Varying a minibinder against a Complex 1 LYR domain protein

The binder covers a mostly helical surface of its target, a Complex 1 LYR protein domain-containing protein from Chromadorea. Aromatic and aliphatic side chains lie there among charged and polar ones.

Target sequence: MASSISRATWVQLYKDLHRAAREFPQYNYREFSKRRIRDYFVENRNVTDQEELVKLYKFGKDQLAAIKRQTTISKLLPASKLVIEQ

Starting binder, 92 residues: SSSGFSAAELARIVRAEIDLAAREIREREPPGGPDGQEALAVLADLRRKVEEVERRPDGTGEELRRAVEEAIRRMPKSQSFLGLELMAMQLQ

Folding the sequences together gives this model.
Amino acid sequence: MASSISRATWVQLYKDLHRAAREFPQYNYREFSKRRIRDYFVENRNVTDQEELVKLYKFGKDQLAAIKRQTTISKLLPASKLVIEQ
Amino acid sequence: SSSGFSAAELARIVRAEIDLAAREIREREPPGGPDGQEALAVLADLRRKVEEVERRPDGTGEELRRAVEEAIRRMPKSQSFLGLELMAMQLQ
């Protein structure tokens, strides 16, 4: 059964997630996020069920939104001077 | 102050993330899904704990971090959120 979400769409989600993660001022948050994004895609790379793929895509989009919120929060928390001084 | 956050200010930030995560789960998973229901229950319990820390004059960021870490441990794998994990790191 063919997936309704193209390979190119999955590649774009992967790129968007990494682009968002690069906005963390802290090196360890960037590296943690990059590892978790990679692990998510690796763990699910062989999923073929259409309904599961839709759920995984929606979950991935929610993770993108979460990273964007967390980068905003990271710029407000006590470590903000560290970003400026780097 | 702008150079540091009180436990109450941190609690409000964590609550906002909880509320957004709960909304995302409800919009992604229809009522009756077992992992969705469990995730919402974990977030509701976390929310109550965070509100208690916010109300107490002696509430601490460490208490918030521990509550978030407990929620992460209880969260179903299918609903594991980067937001809570990153928040726990930021509360350290």

All structures and binding outcomes here are computed predictions, not measurements. Each mutant is made from, and compared with, the best design so far, called the parent sequence. Changes always refer to binder residues.

1. Problem: What does Glu24Phe/Gln90Val do to binding? Solution: It weakens predicted binding. In the parent, Glu24 in helix 1 forms a salt bridge with target Arg69, and Gln90 in helix 4 hydrogen-bonds to target Gln70 and Ser74. Nonpolar side chains cannot make these bonds, so either change could be responsible, but the mutant cannot be placed reliably.

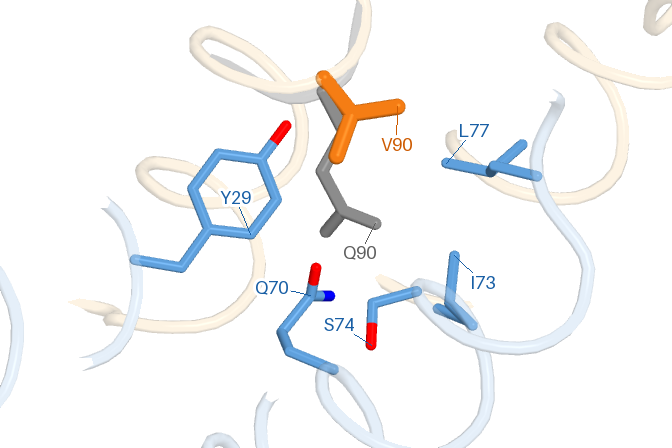
Gln90Val laid onto the parent's pose near target Tyr29, Gln70 and Ser74, with the old side chain gray, the new orange and target residues blue. These views use one predicted model apiece and draw its polar contacts as dashes; the description keeps to bonds found in a majority of the models.

2. Problem: Does Glu24Phe/Leu82Glu raise, lower or preserve binding? Solution: It lowers predicted binding. Besides removing the Glu24 salt bridge, it puts a charge where Leu82 in helix 4 rests against target Arg36, Gln63 and Ile67. Burying that charge may be costly, though no dependable structure emerges.

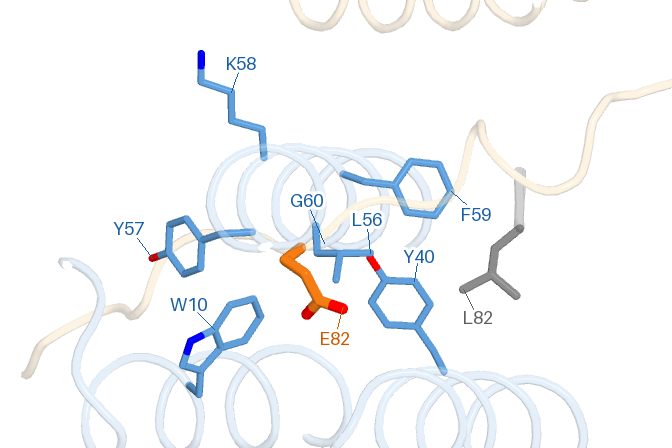
Leu82Glu laid onto the parent's pose, with target Tyr40 and Phe59.

3. Problem: Does Arg28Ile leave binding unchanged? Solution: No, predicted binding goes down. Loop residue Arg28 lies against target Lys58 and Phe59 and pairs with target Asp62. Isoleucine cannot form that pair, but the mutant's placement is uncertain, leaving the cause open.

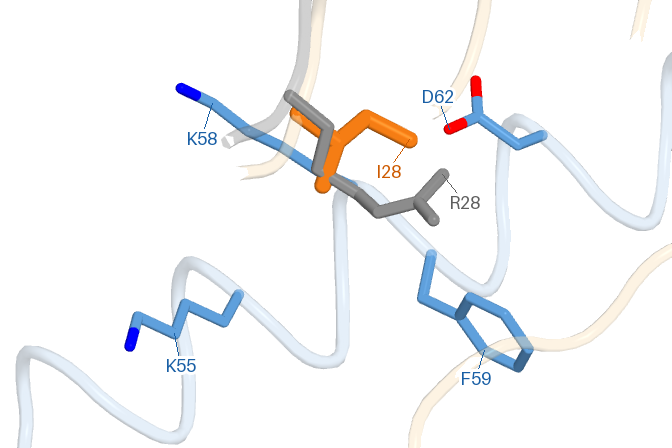
Arg28Ile laid onto the parent's pose, with target Lys58, Phe59 and Asp62.

4. Problem: Is Gly83Pro stronger, weaker or no different? Solution: No notable difference is predicted. Gly83 in helix 4 grazes target Ala66 and Gln70. Proline settles against that alanine, apparently adding little, and the parent sequence stays.

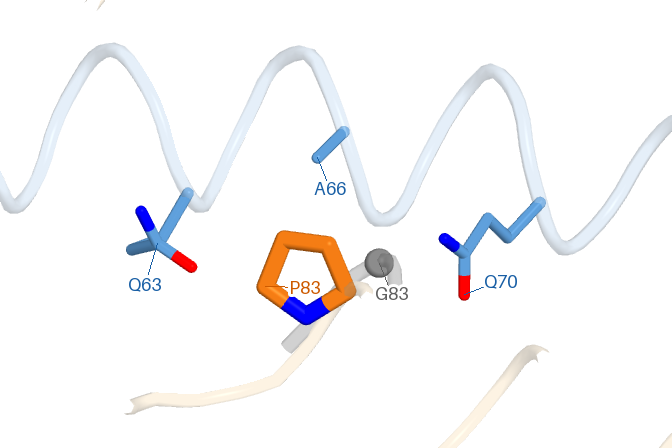
Gly83Pro beside target Gln63, Ala66 and Gln70.

5. Problem: Should Phe5Leu be avoided? Solution: Not necessarily; it is predicted to be neutral, and is not kept. Loop residue Phe5 covers target Leu76, Leu77 and Pro78. Leucine retains only the Leu77 contact, suggesting that the others contribute little.

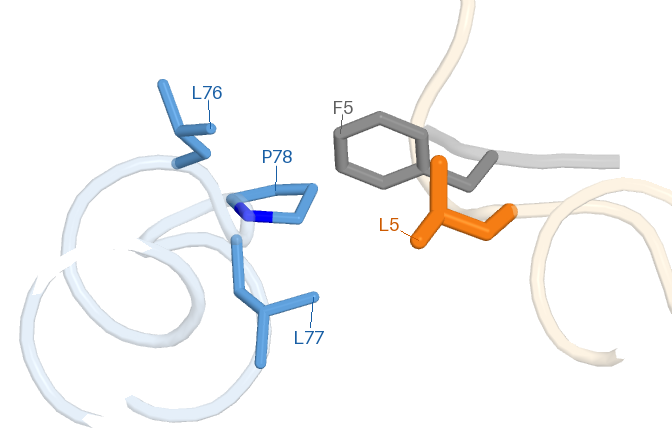
Phe5Leu beside target Leu76, Leu77 and Pro78.

6. Problem: Is this binder improved by Phe5Ser/Glu24Asn? Solution: It appears not; computed binding worsens. Serine offers little nonpolar surface to target Leu77, and asparagine has no charge to pair with target Arg69. Either could matter, and the mutant has no well-defined bound position.

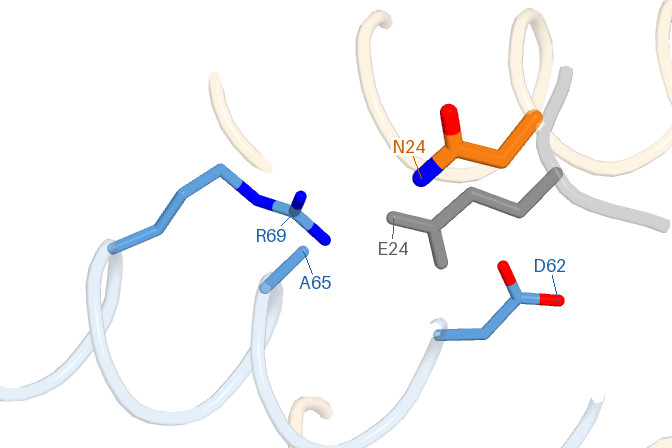
Glu24Asn with target Asp62, Ala65 and Arg69.

7. Problem: What does Leu20Ala do to binding? Solution: It greatly strengthens predicted binding. Both side chains pack against target Arg69 from helix 1. Elsewhere, binder Glu29 gains a salt bridge with target Lys55, and binder Met87 and Gln90 gain hydrogen bonds to target Gln70. The smaller residue may let the helices seat better. This mutant becomes the parent sequence.

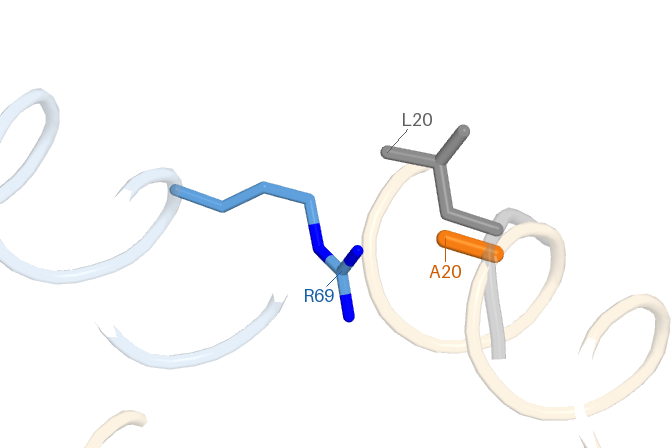
Leu20Ala beside target Arg69.

8. Problem: Does Gln90Asp raise, lower or preserve binding? Solution: It sharply lowers predicted binding. Gln90 nestles against target Tyr29, Ile73 and Ser74 and hydrogen-bonds to the target backbone at Gln70 and Ser74. Aspartate is shorter, charged and unable to donate side-chain hydrogen bonds, which probably suits this niche poorly. No reliable complex is obtained.

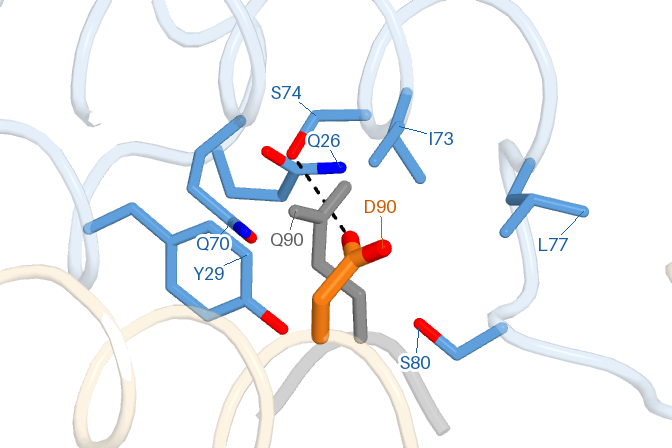
Gln90Asp with target Tyr29, Gln70, Ile73 and Ser74.

9. Problem: Does Gly33Asp leave binding unchanged? Solution: Yes, predicted binding holds about steady, and the parent stays. Loop residue Gly33 has no lasting target contact, and aspartate only brushes target Lys55, probably too lightly for the opposite charges to help.

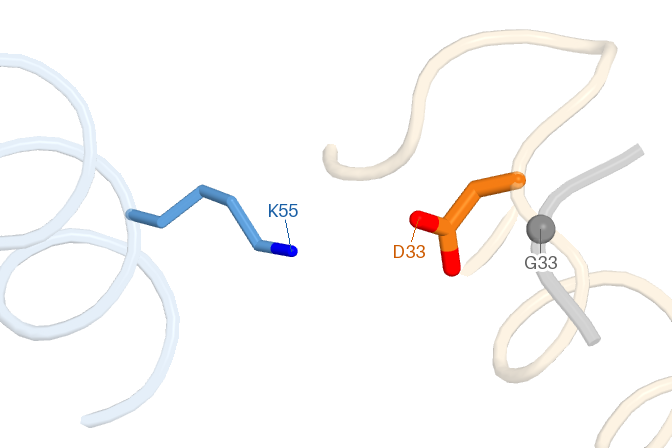
Gly33Asp near target Lys55.

10. Problem: Is Gly61Arg/Phe81Ala stronger, weaker or no different? Solution: It is a stronger predicted binder. Position 61 in helix 3 makes no steady contact either way. In its loop, Ala81 gives up phenylalanine's contacts with target Arg36, Tyr40, Phe59 and Gln63. Binder Ser80 now meets target Phe59, binder Leu82 trades a hydrogen bond for packing at target Gln63, and binder Glu29 loses its salt bridge. The loop may settle better without the ring, but neither change is isolated. Both are carried forward.

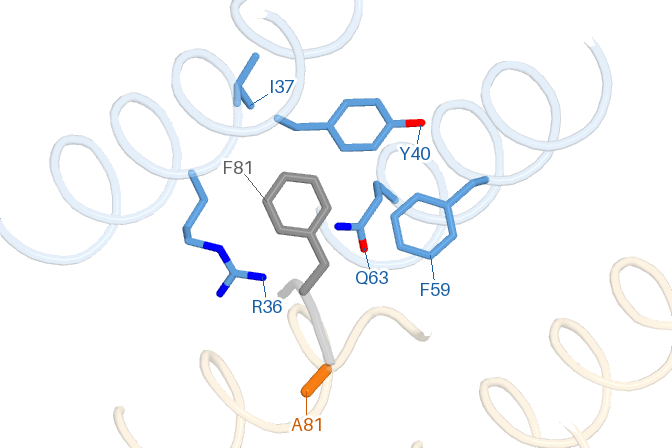
Phe81Ala with target Arg36, Tyr40, Phe59 and Gln63.

11. Problem: Should Ala21Ile/Arg28Val be avoided? Solution: No, it boosts predicted binding, and both changes join the parent sequence. Position 21 in helix 1 skims target Arg69 before and after. Val28 only grazes target Lys58 and loses the salt bridge to target Asp62, which thus seems dispensable here. Binder Glu17 gains packing against target Arg69, and binder Glu24 a backbone hydrogen bond to target Lys58. Helix 1 may fit better, though neither change can take sole credit.

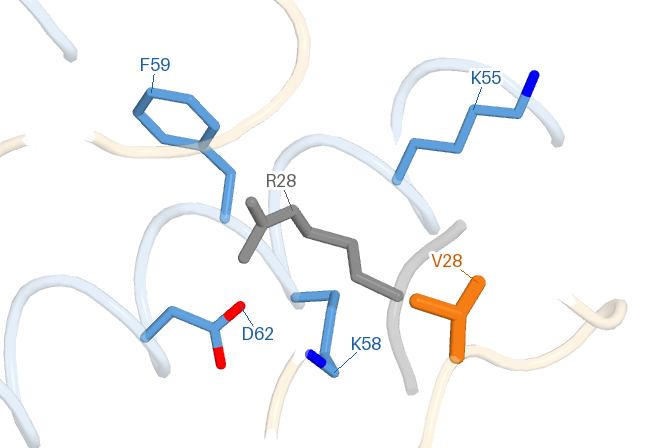
Arg28Val with target Lys58, Phe59 and Asp62.

12. Problem: Is this binder improved by Glu17Phe/Glu85Tyr? Solution: It appears not; computed binding worsens greatly. Glu17 in helix 1 pairs with target Arg69 and hydrogen-bonds to target Gln70, while Glu85 in helix 4 pairs with target Arg36. Losing these salt bridges is a plausible cause, although the mutant's bound arrangement is unresolved.

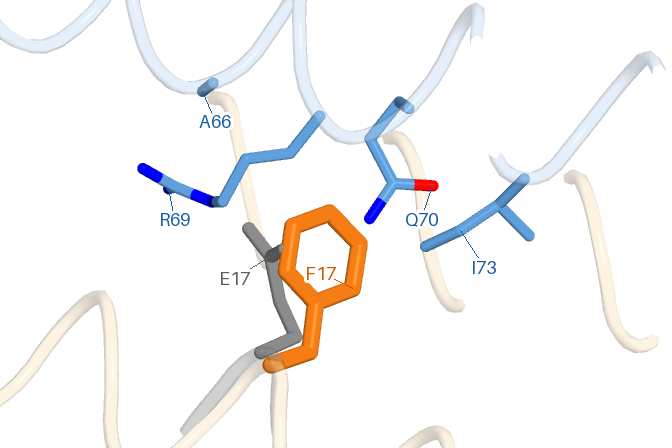
Glu17Phe laid onto the parent's pose, with target Arg69 and Gln70.

13. Problem: What does Ser2Leu/Glu85Asp do to binding? Solution: It weakens predicted binding. Loop residue Ser2 hardly reaches target Pro78, whereas leucine lies against target Ile73 and Leu77. Asp85 keeps the contacts with target Phe32 and Arg36. Despite new polar contacts elsewhere, binder Leu10, Ser80 and Leu82 lose packing, suggesting an unfavorable shift from either change.

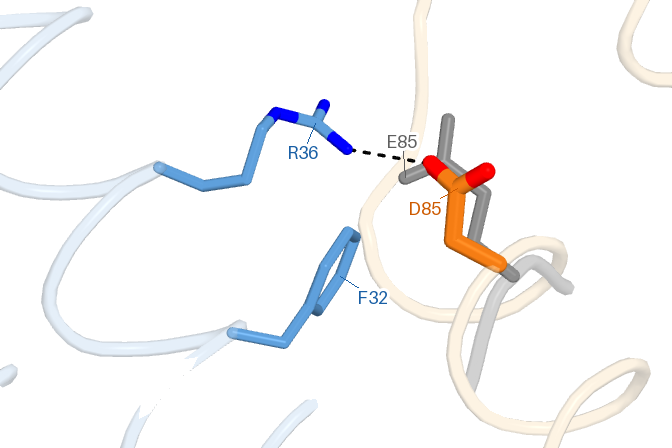
Glu85Asp beside target Phe32 and Arg36.

14. Problem: Does Ile13Trp raise, lower or preserve binding? Solution: It lowers predicted binding steeply. Both residues contact target Ile73 from helix 1. New bonds form elsewhere, but binder Leu10, Glu17 and Ala20 lose contacts with target Leu77, Gln70 and Arg69, respectively. The bulky ring may pry helix 1 away.

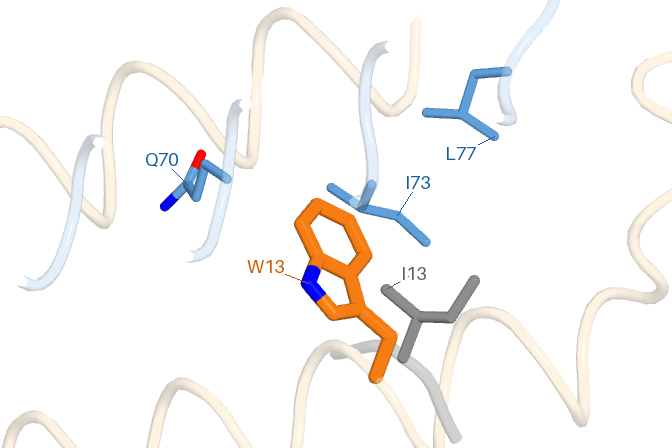
Ile13Trp with target Gln70, Ile73 and Leu77.

15. Problem: Does Glu24Gln/Gly83Ala leave binding unchanged? Solution: No, predicted binding falls sharply. Gln24 still touches target Asp62, now without charge repulsion, but loses the bonds to target Arg69 and Lys58. Ala83, like glycine, makes only glancing contact, and binder Glu17, Ser80 and Leu82 lose packing. Since position 83 tolerates proline in an earlier parent, the lost salt bridge is the likelier cause, though unproven.

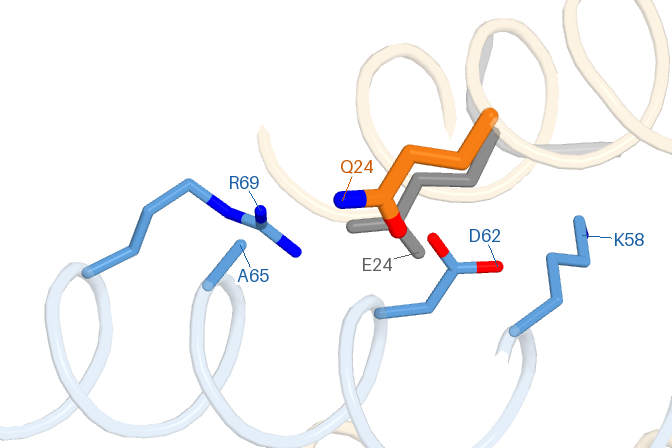
Glu24Gln with target Lys58, Asp62 and Arg69.

16. Problem: Is Glu24Trp/Ser80Gln stronger, weaker or no different? Solution: It is predicted to be much weaker. Trp24 leans on target Phe59 and Asp62 but forfeits the bonds to target Arg69 and Lys58. Gln80 only skims target Phe59, where serine packs. The ring's contacts apparently fail to offset these losses, and either change may contribute.

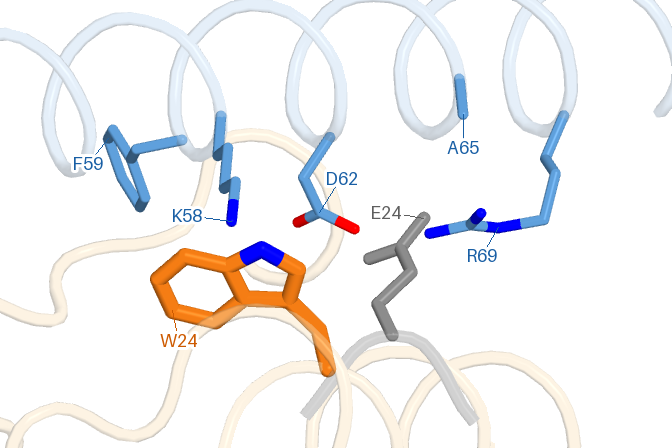
Glu24Trp with target Phe59, Asp62 and Arg69.

17. Problem: Should Gln79Leu/Ser80Pro be avoided? Solution: Yes, predicted binding drops steeply. In this loop, Leu79 turns a faint contact with target Phe59 into packing, and Pro80 keeps its own Phe59 contact while adding target Gln63. Binder Leu10 loses its packing against target Leu77. The contacts do not explain so large a drop, though proline may strain the loop.

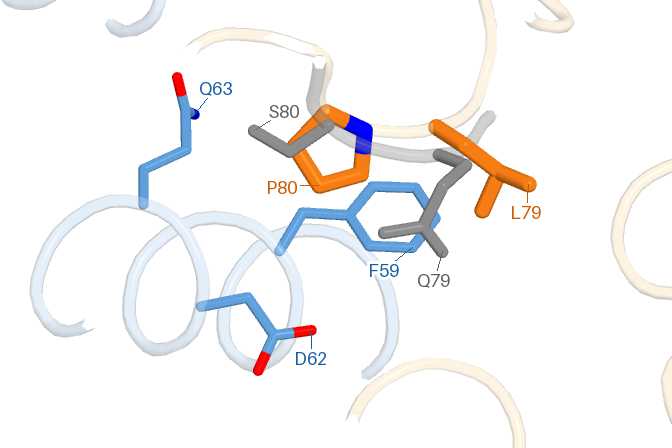
Gln79Leu/Ser80Pro with target Phe59, Asp62 and Gln63.

The best design is mutant 11, which carries Leu20Ala/Ala21Ile/Arg28Val/Gly61Arg/Phe81Ala and is predicted to bind far better than the start, with a confidently modelled interface.

Final sequence: SSSGFSAAELARIVRAEIDAIAREIREVEPPGGPDGQEALAVLADLRRKVEEVERRPDGTREELRRAVEEAIRRMPKSQSALGLELMAMQLQ

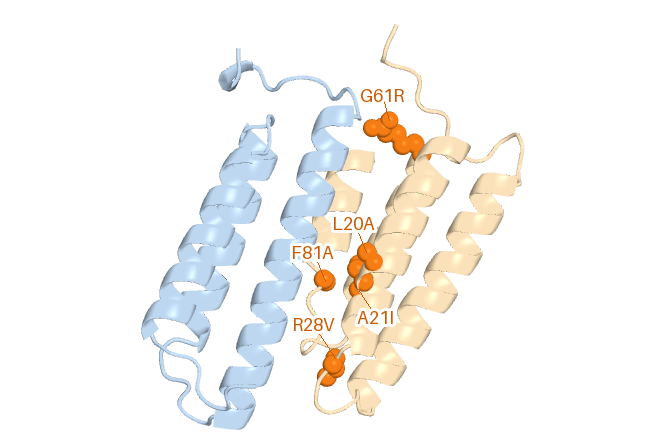
The final complex, with the target pale blue, the binder pale orange and side chains that differ from the start as orange spheres.

The predictions favor a binder that meets this target with two helices. On helix 1, they favor glutamates at 17 and 24 facing target Arg69, a small residue at 20 between them, and medium-sized aliphatic side chains at 10 and 13 against target Leu77 and Ile73. On helix 4, nonpolar Leu82, Leu86, Met87 and Met89 cover target Phe24, Tyr29, Phe32, Ile67 and Ile73, although of those binder positions only 82 is varied. Binder Glu85 pairs with target Arg36, and binder Gln90 supplies an amide for target Gln70 and Ser74.

The predictions disfavor tryptophan at binder position 13, leucine at 20 and aspartate at 90, as well as isoleucine at 28 in the starting design. With less certainty, because the changes come in pairs, they favor small residues at 80 and 81 and argue against proline at 80, a negative charge at 82, or replacing the glutamates that face the target's arginines.